Researcher: The target is hydantoin racemase: MSSLLLLPALLRQLVPTNKIAVLTYDSTHCGDDLLGLNDPADRARIVVGGIEGGKFWRDELKRPAPPVDVAAIETDVAACVARLRVKDPQISTLLFECAGFPLVAAAIRRISKLPVYDITSLCRLTIASVA

The starting minibinder is: SDKEALELKEVLKQFLSKEFADELKSAYDKFNSGKKAELLRRIKKIMHEAIKEMGSYQQYLPVLN

Modeller: All structures and binding outcomes here are computed predictions, not measurements.

Researcher: What comes of glycine in place of the binder's Ser17, with aspartate in place of Glu49?

Modeller: Predicted affinity rises, and this becomes the baseline. Loop position 17 only grazes target Leu103 either way. In helix 3, the shorter Asp49 still rests against target Met1 and adds a hydrogen bond to its backbone. That may help, but the trial doesn't separate the swaps.

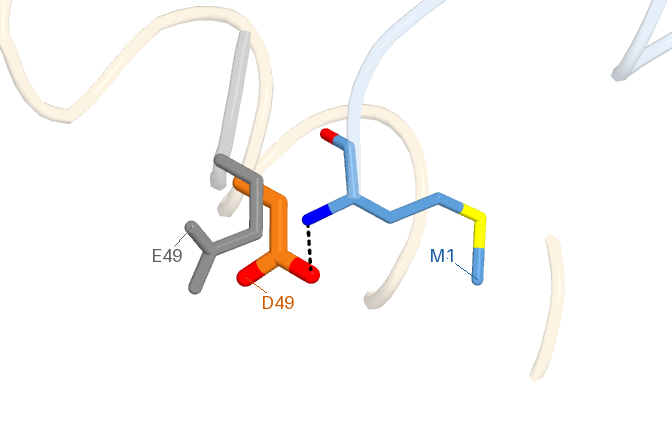
Aspartate (orange) in place of Glu49 (gray), beside target Met1 (blue). Only one of the repeated predictions is pictured each time, with dashes for its possible hydrogen bonds; the discussion ignores those that don't recur across predictions.

Researcher: And alanine in place of Ile43, in helix 3?

Modeller: Predicted affinity falls sharply. Ile43 sits against target Cys123 and Thr126, which a lone methyl group probably cannot cover. The variant has no reliable modelled placement, so its contacts are unknown.

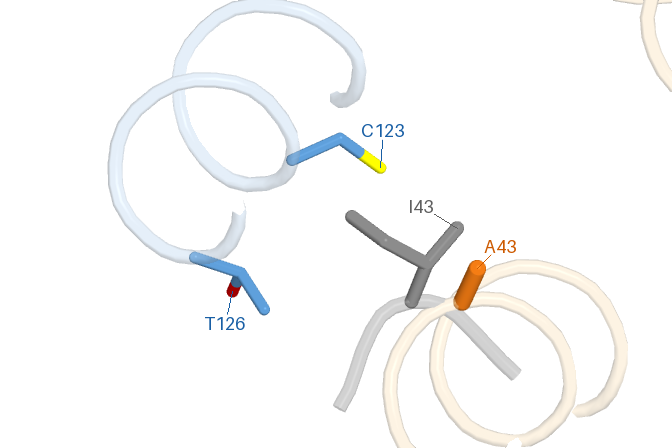
Alanine in place of Ile43, near target Cys123 and Thr126.

Researcher: Isoleucine in place of Leu24, in helix 2?

Modeller: That makes a poorer predicted binder. Both residues meet target Ile127, but the binder's Phe20 loses that contact, and its Lys35 loses a hydrogen bond to target Ala131. Branching nearer the backbone may shift how the helices sit.

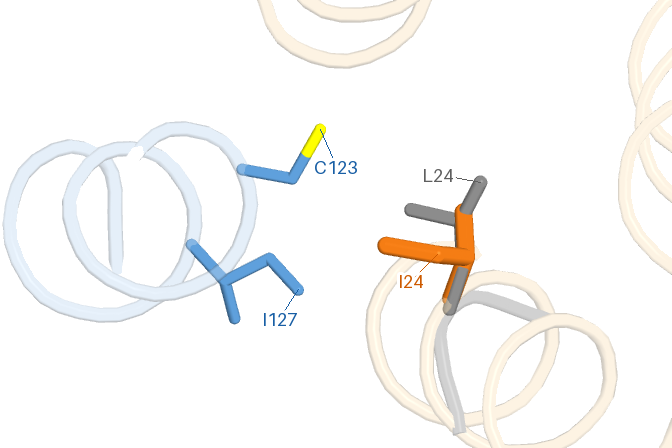
Isoleucine in place of Leu24, with target Cys123 and Ile127.

Researcher: What about methionine in place of Phe31, in a loop?

Modeller: It is a better predicted binder and the new baseline. Both side chains lie against target Val130 and Ala131. Flexible methionine may fit there more easily than a rigid ring, though the unchanged contacts don't establish why.

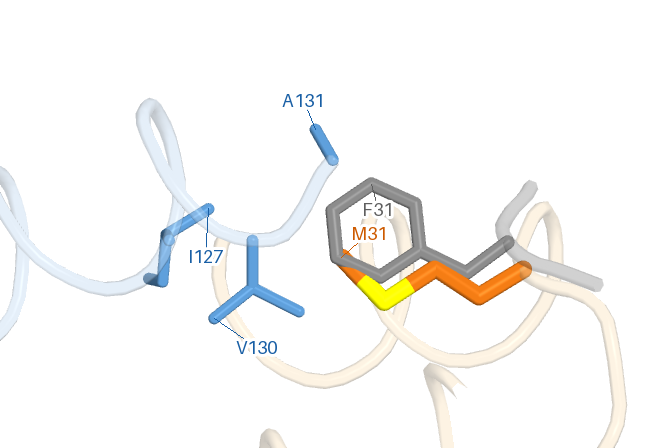
Methionine in place of Phe31, near target Ile127, Val130 and Ala131.

Researcher: Tyrosine in place of Phe20, together with aspartate in place of Glu23?

Modeller: Predicted affinity falls a long way. In helix 2, the ring still covers target Thr120, Cys123, Arg124 and Ile127, while Asp23 keeps the salt bridge to Arg124 but loses glutamate's packing against it. Burying a hydroxyl, shortening the acid, or both could be responsible.

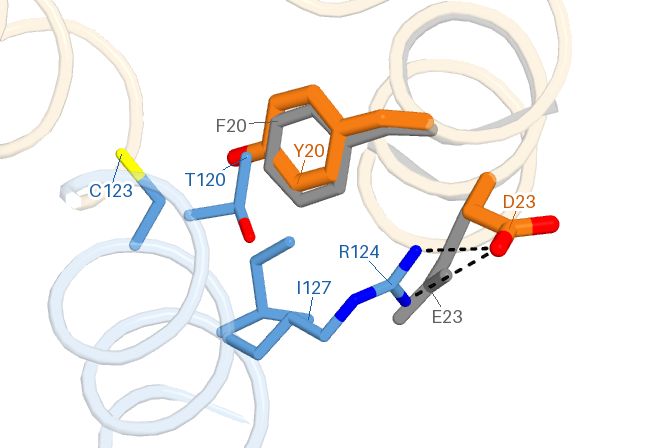
Tyrosine in place of Phe20 and aspartate in place of Glu23, with target Thr120, Cys123, Arg124 and Ile127.

Researcher: How does leucine in place of Ala50 fare?

Modeller: Predicted affinity falls. Alanine in helix 3 nestles against target Ile119, whereas leucine meets target Ala99 instead. The binder's Met47 also loses Ile119, although its Leu16 gains it. Space here seems to suit a small side chain.

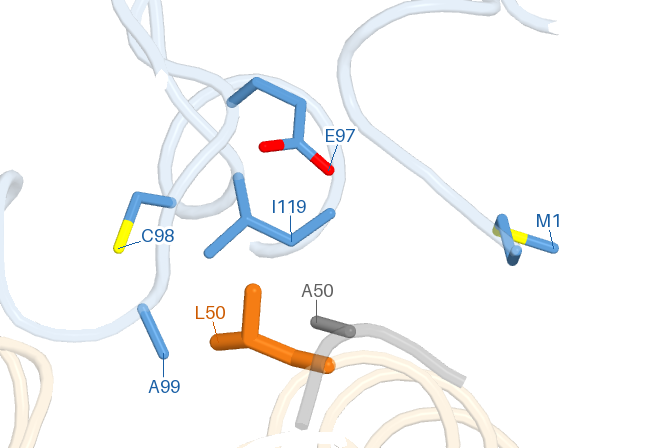
Leucine in place of Ala50, near target Ala99 and Ile119.

Researcher: Phenylalanine in place of Ile46, on the same helix?

Modeller: The result is a poorer predicted binder. Isoleucine touches target Met1, Ile119, Leu122 and Cys123, and the ring retains only Ile119 and Leu122. Contacts form elsewhere, but binder Ala50 comes off Ile119, suggesting that the bulk disturbs a close fit.

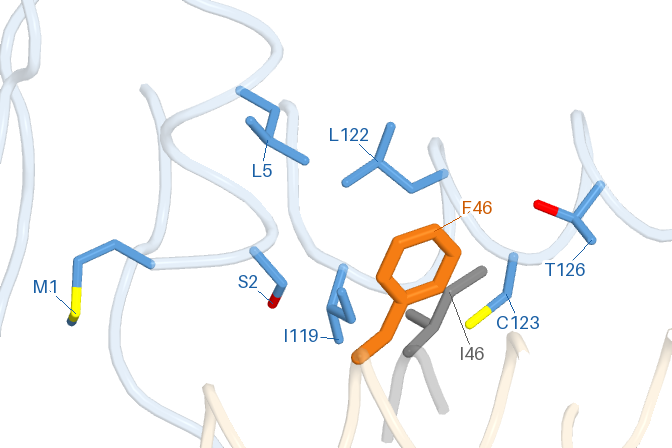
Phenylalanine in place of Ile46, among target Met1, Ile119, Leu122 and Cys123.

Researcher: Lysine in place of Leu39, plus tyrosine in place of Met54?

Modeller: That is a far poorer predicted binder. In helix 3, Lys39 trades target Ile127 for Thr126 and Val130, hydrogen bonding to Ser129 and the Thr126 backbone. In the loop, Tyr54 keeps target Cys98 and adds Tyr25, Phe56 and Glu60. Meanwhile, binder Phe20 loses target Ile127, and binder Met31 and Lys35 lose interactions with target Ala131. The new contacts apparently don't compensate, and neither swap can be blamed alone.

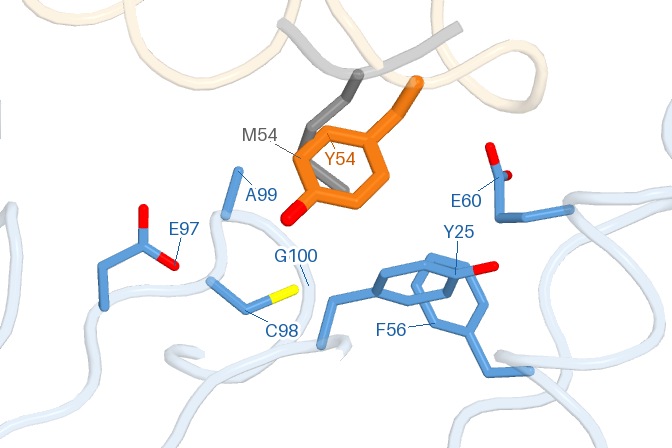
Tyrosine in place of Met54, near target Tyr25, Phe56, Glu60 and Cys98.

Researcher: What does phenylalanine in place of Tyr28 do?

Modeller: Predicted affinity falls. Neither ring on helix 2 makes lasting contact with the target, and binder Leu39 even gains target Thr126, so the contacts leave this unexplained.

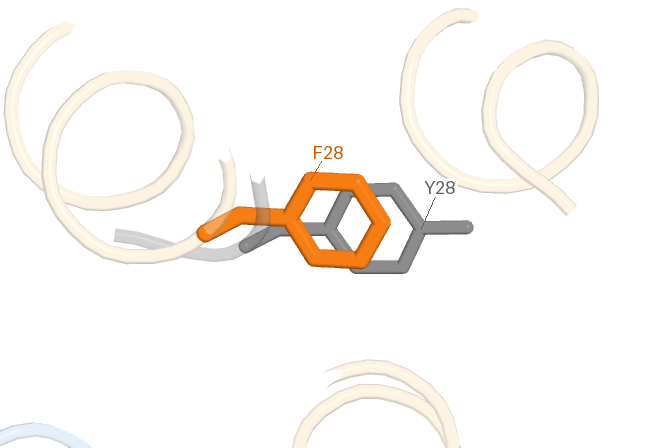
Phenylalanine in place of Tyr28, with no target residue close enough to show.

Researcher: Lysine in place of Ile43, with methionine in place of Ile46?

Modeller: Predicted affinity falls steeply, and the binder cannot be placed with confidence. The isoleucines cover a largely nonpolar patch around target Cys123, where burying a charge would probably be costly. That fits position 43's sensitivity to alanine, but methionine may contribute too.

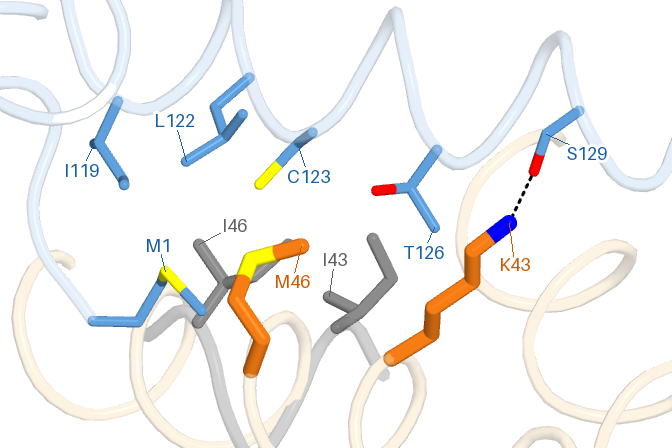
Lysine in place of Ile43 and methionine in place of Ile46, near target Ile119, Leu122, Cys123 and Thr126.

Researcher: Tyrosine in place of Met47, in helix 3?

Modeller: This gives a poorer predicted binder. Methionine leans on target Ile119, while tyrosine merely brushes target Ala99. The stiff ring may be unable to follow methionine's path.

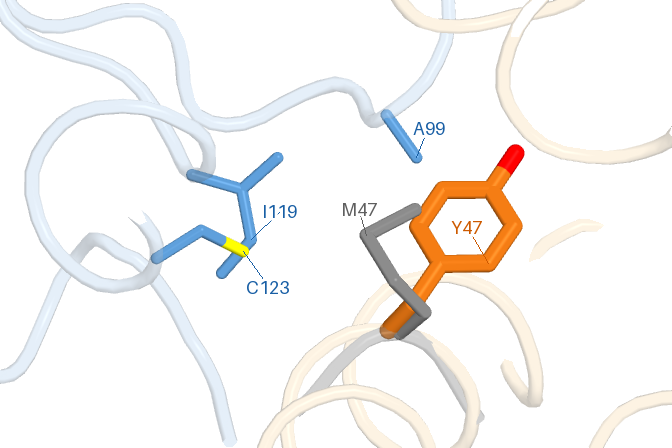
Tyrosine in place of Met47, with target Ala99, Ile119 and Cys123.

Researcher: And phenylalanine in place of Tyr57, in the loop after helix 3?

Modeller: Predicted affinity is about level, so the baseline keeps tyrosine. The ring stays on target Val68 and adds Gly100, suggesting that the hydroxyl matters little.

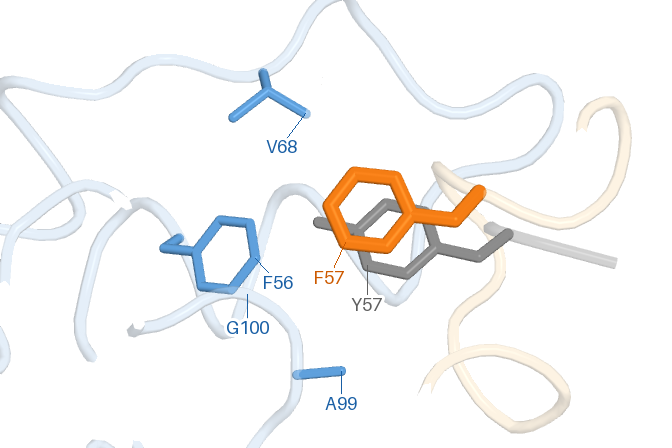
Phenylalanine in place of Tyr57, near target Val68 and Gly100.

Researcher: Methionine in place of Lys35, in helix 3?

Modeller: There is a large fall in predicted affinity. Lysine lies along target Val130 and Ala131 and hydrogen bonds to the Ala131 backbone. Methionine keeps only Val130 and has no amine to donate that bond, which probably explains the loss.

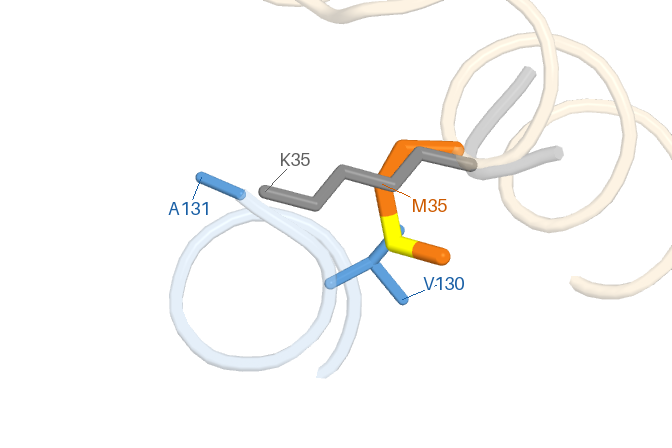
Methionine in place of Lys35, beside target Val130 and Ala131.

Researcher: How about valine in place of Phe15, in helix 1?

Modeller: Predicted affinity rises, and the swap joins the baseline. Either residue only skims target Ala99, Pro102 and Leu103, and binder Met47 loses target Ile119, so the contacts offer no clear reason.

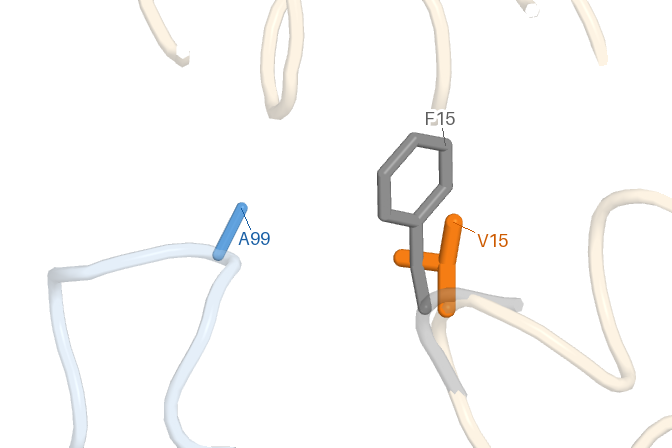
Valine in place of Phe15, near target Ala99.

Researcher: Alanine in place of Tyr57?

Modeller: Predicted affinity hardly moves, and the baseline stands. Alanine gives up target Val68 and Gly100, and binder Met54 leaves target Phe56 and Cys98, while binder Leu16 gains target Ile119. Those loop contacts seem dispensable, or else are compensated.

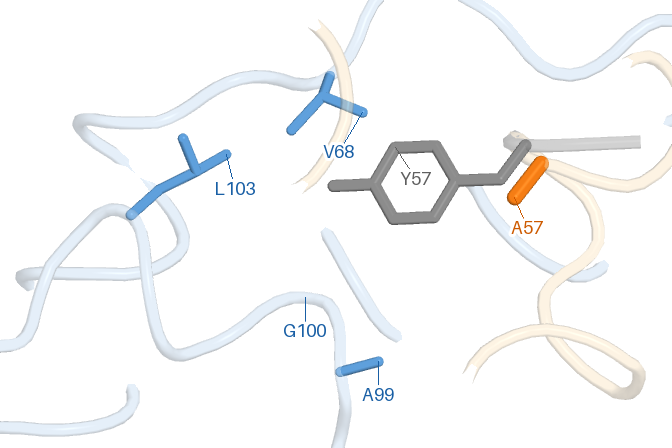
Alanine in place of Tyr57, with target Val68 and Gly100.

Researcher: Phenylalanine in place of Leu16, in helix 1?

Modeller: It is a comparable predicted binder, so leucine stays. The ring preserves contact with target Pro102 and Thr120 and reaches Ile119. There appears to be room for a larger nonpolar group, but little reward.

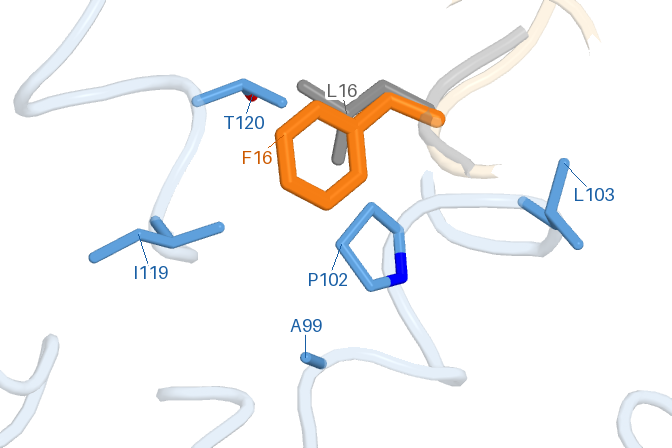
Phenylalanine in place of Leu16, near target Pro102, Ile119 and Thr120.

Researcher: Threonine in place of Ile51, in helix 3?

Modeller: Predicted affinity is essentially unchanged, and the swap isn't kept. Both residues make only glancing contact with target Ala99, which may be why a polar group is tolerated.

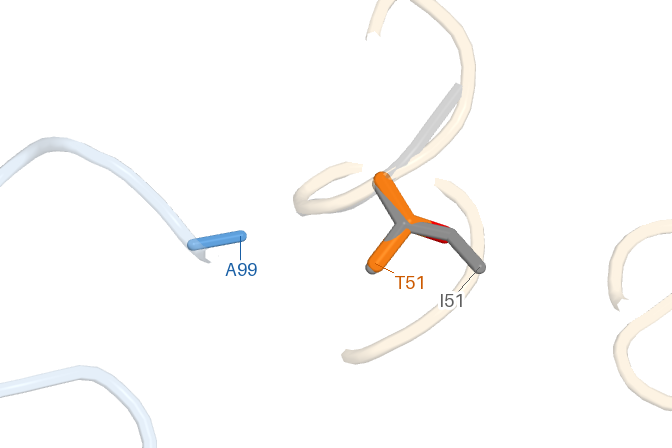
Threonine in place of Ile51, beside target Ala99.

Researcher: What about phenylalanine in place of Leu24?

Modeller: A better predicted binder results, and it becomes the baseline. The ring keeps target Ile127, while binder Leu39 gains target Thr126 and binder Tyr57 loses target Gly100. Since isoleucine does worse here, shape probably matters, with a broad ring covering Ile127 better.

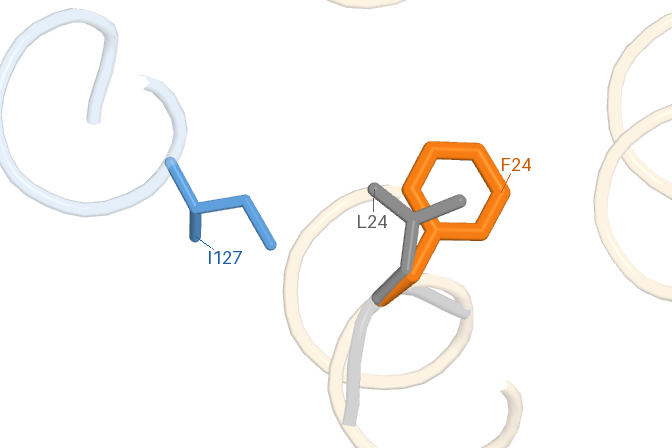
Phenylalanine in place of Leu24, beside target Ile127.

Researcher: Valine in place of Leu39, along with isoleucine in place of Tyr57?

Modeller: Predicted affinity falls. Val39 holds target Ile127 but exchanges Thr126 for Val130, which binder Met31 loses. Ile57 leaves target Val68 and scarcely reaches Ala99. Position 57's tolerance of other swaps points toward valine as the cause, though this trial doesn't isolate it.

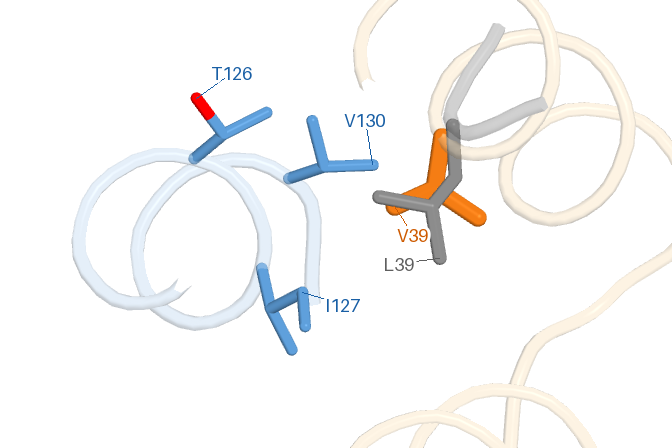
Valine in place of Leu39, near target Thr126, Ile127 and Val130.

Researcher: Which design is best overall?

Modeller: The one carrying Val15, Gly17, Phe24, Met31 and Asp49, a far better predicted binder than the start, with a confidently modelled interface: SDKEALELKEVLKQVLGKEFADEFKSAYDKMNSGKKAELLRRIKKIMHDAIKEMGSYQQYLPVLN

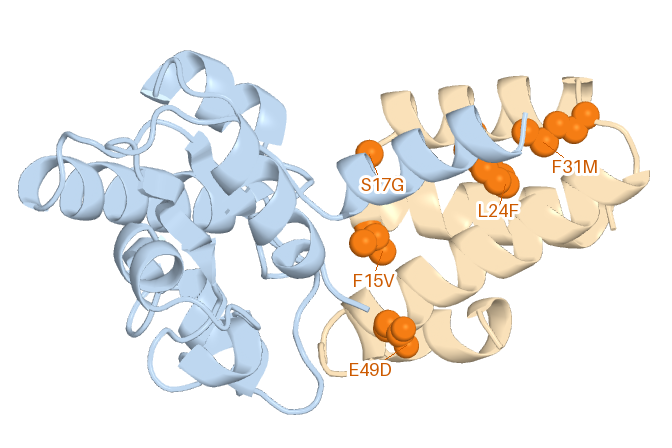
The whole final complex, with the target pale blue, the binder pale orange and side chains that differ from the start as orange spheres.

Researcher: What does this target want from a binder?

Modeller: The predictions favor closely fitted nonpolar side chains along the target helix from Ile119 to Val130. On the binder, that means isoleucines at 43 and 46, a small alanine at 50, phenylalanine at 24 and flexible methionines at 31 and 47. Paired swaps also suggest keeping Phe20 and Leu39.

Polar contacts border this core. Binder Lys35 bonding to the backbone of target Ala131 has the clearest support. The best design also pairs binder Glu23 with target Arg124, binder Asp49 with target Met1, and binder Gly55 and Ser56 with target Glu60.

Binder positions 16, 51 and 57 tolerate the single swaps tried, while Val15 and Tyr28 are preferred for unclear reasons. The predictions argue against shrinking 43 or, probably, charging it, and against extra bulk at 46, 47 or 50, isoleucine at 24, and losing the amine at 35.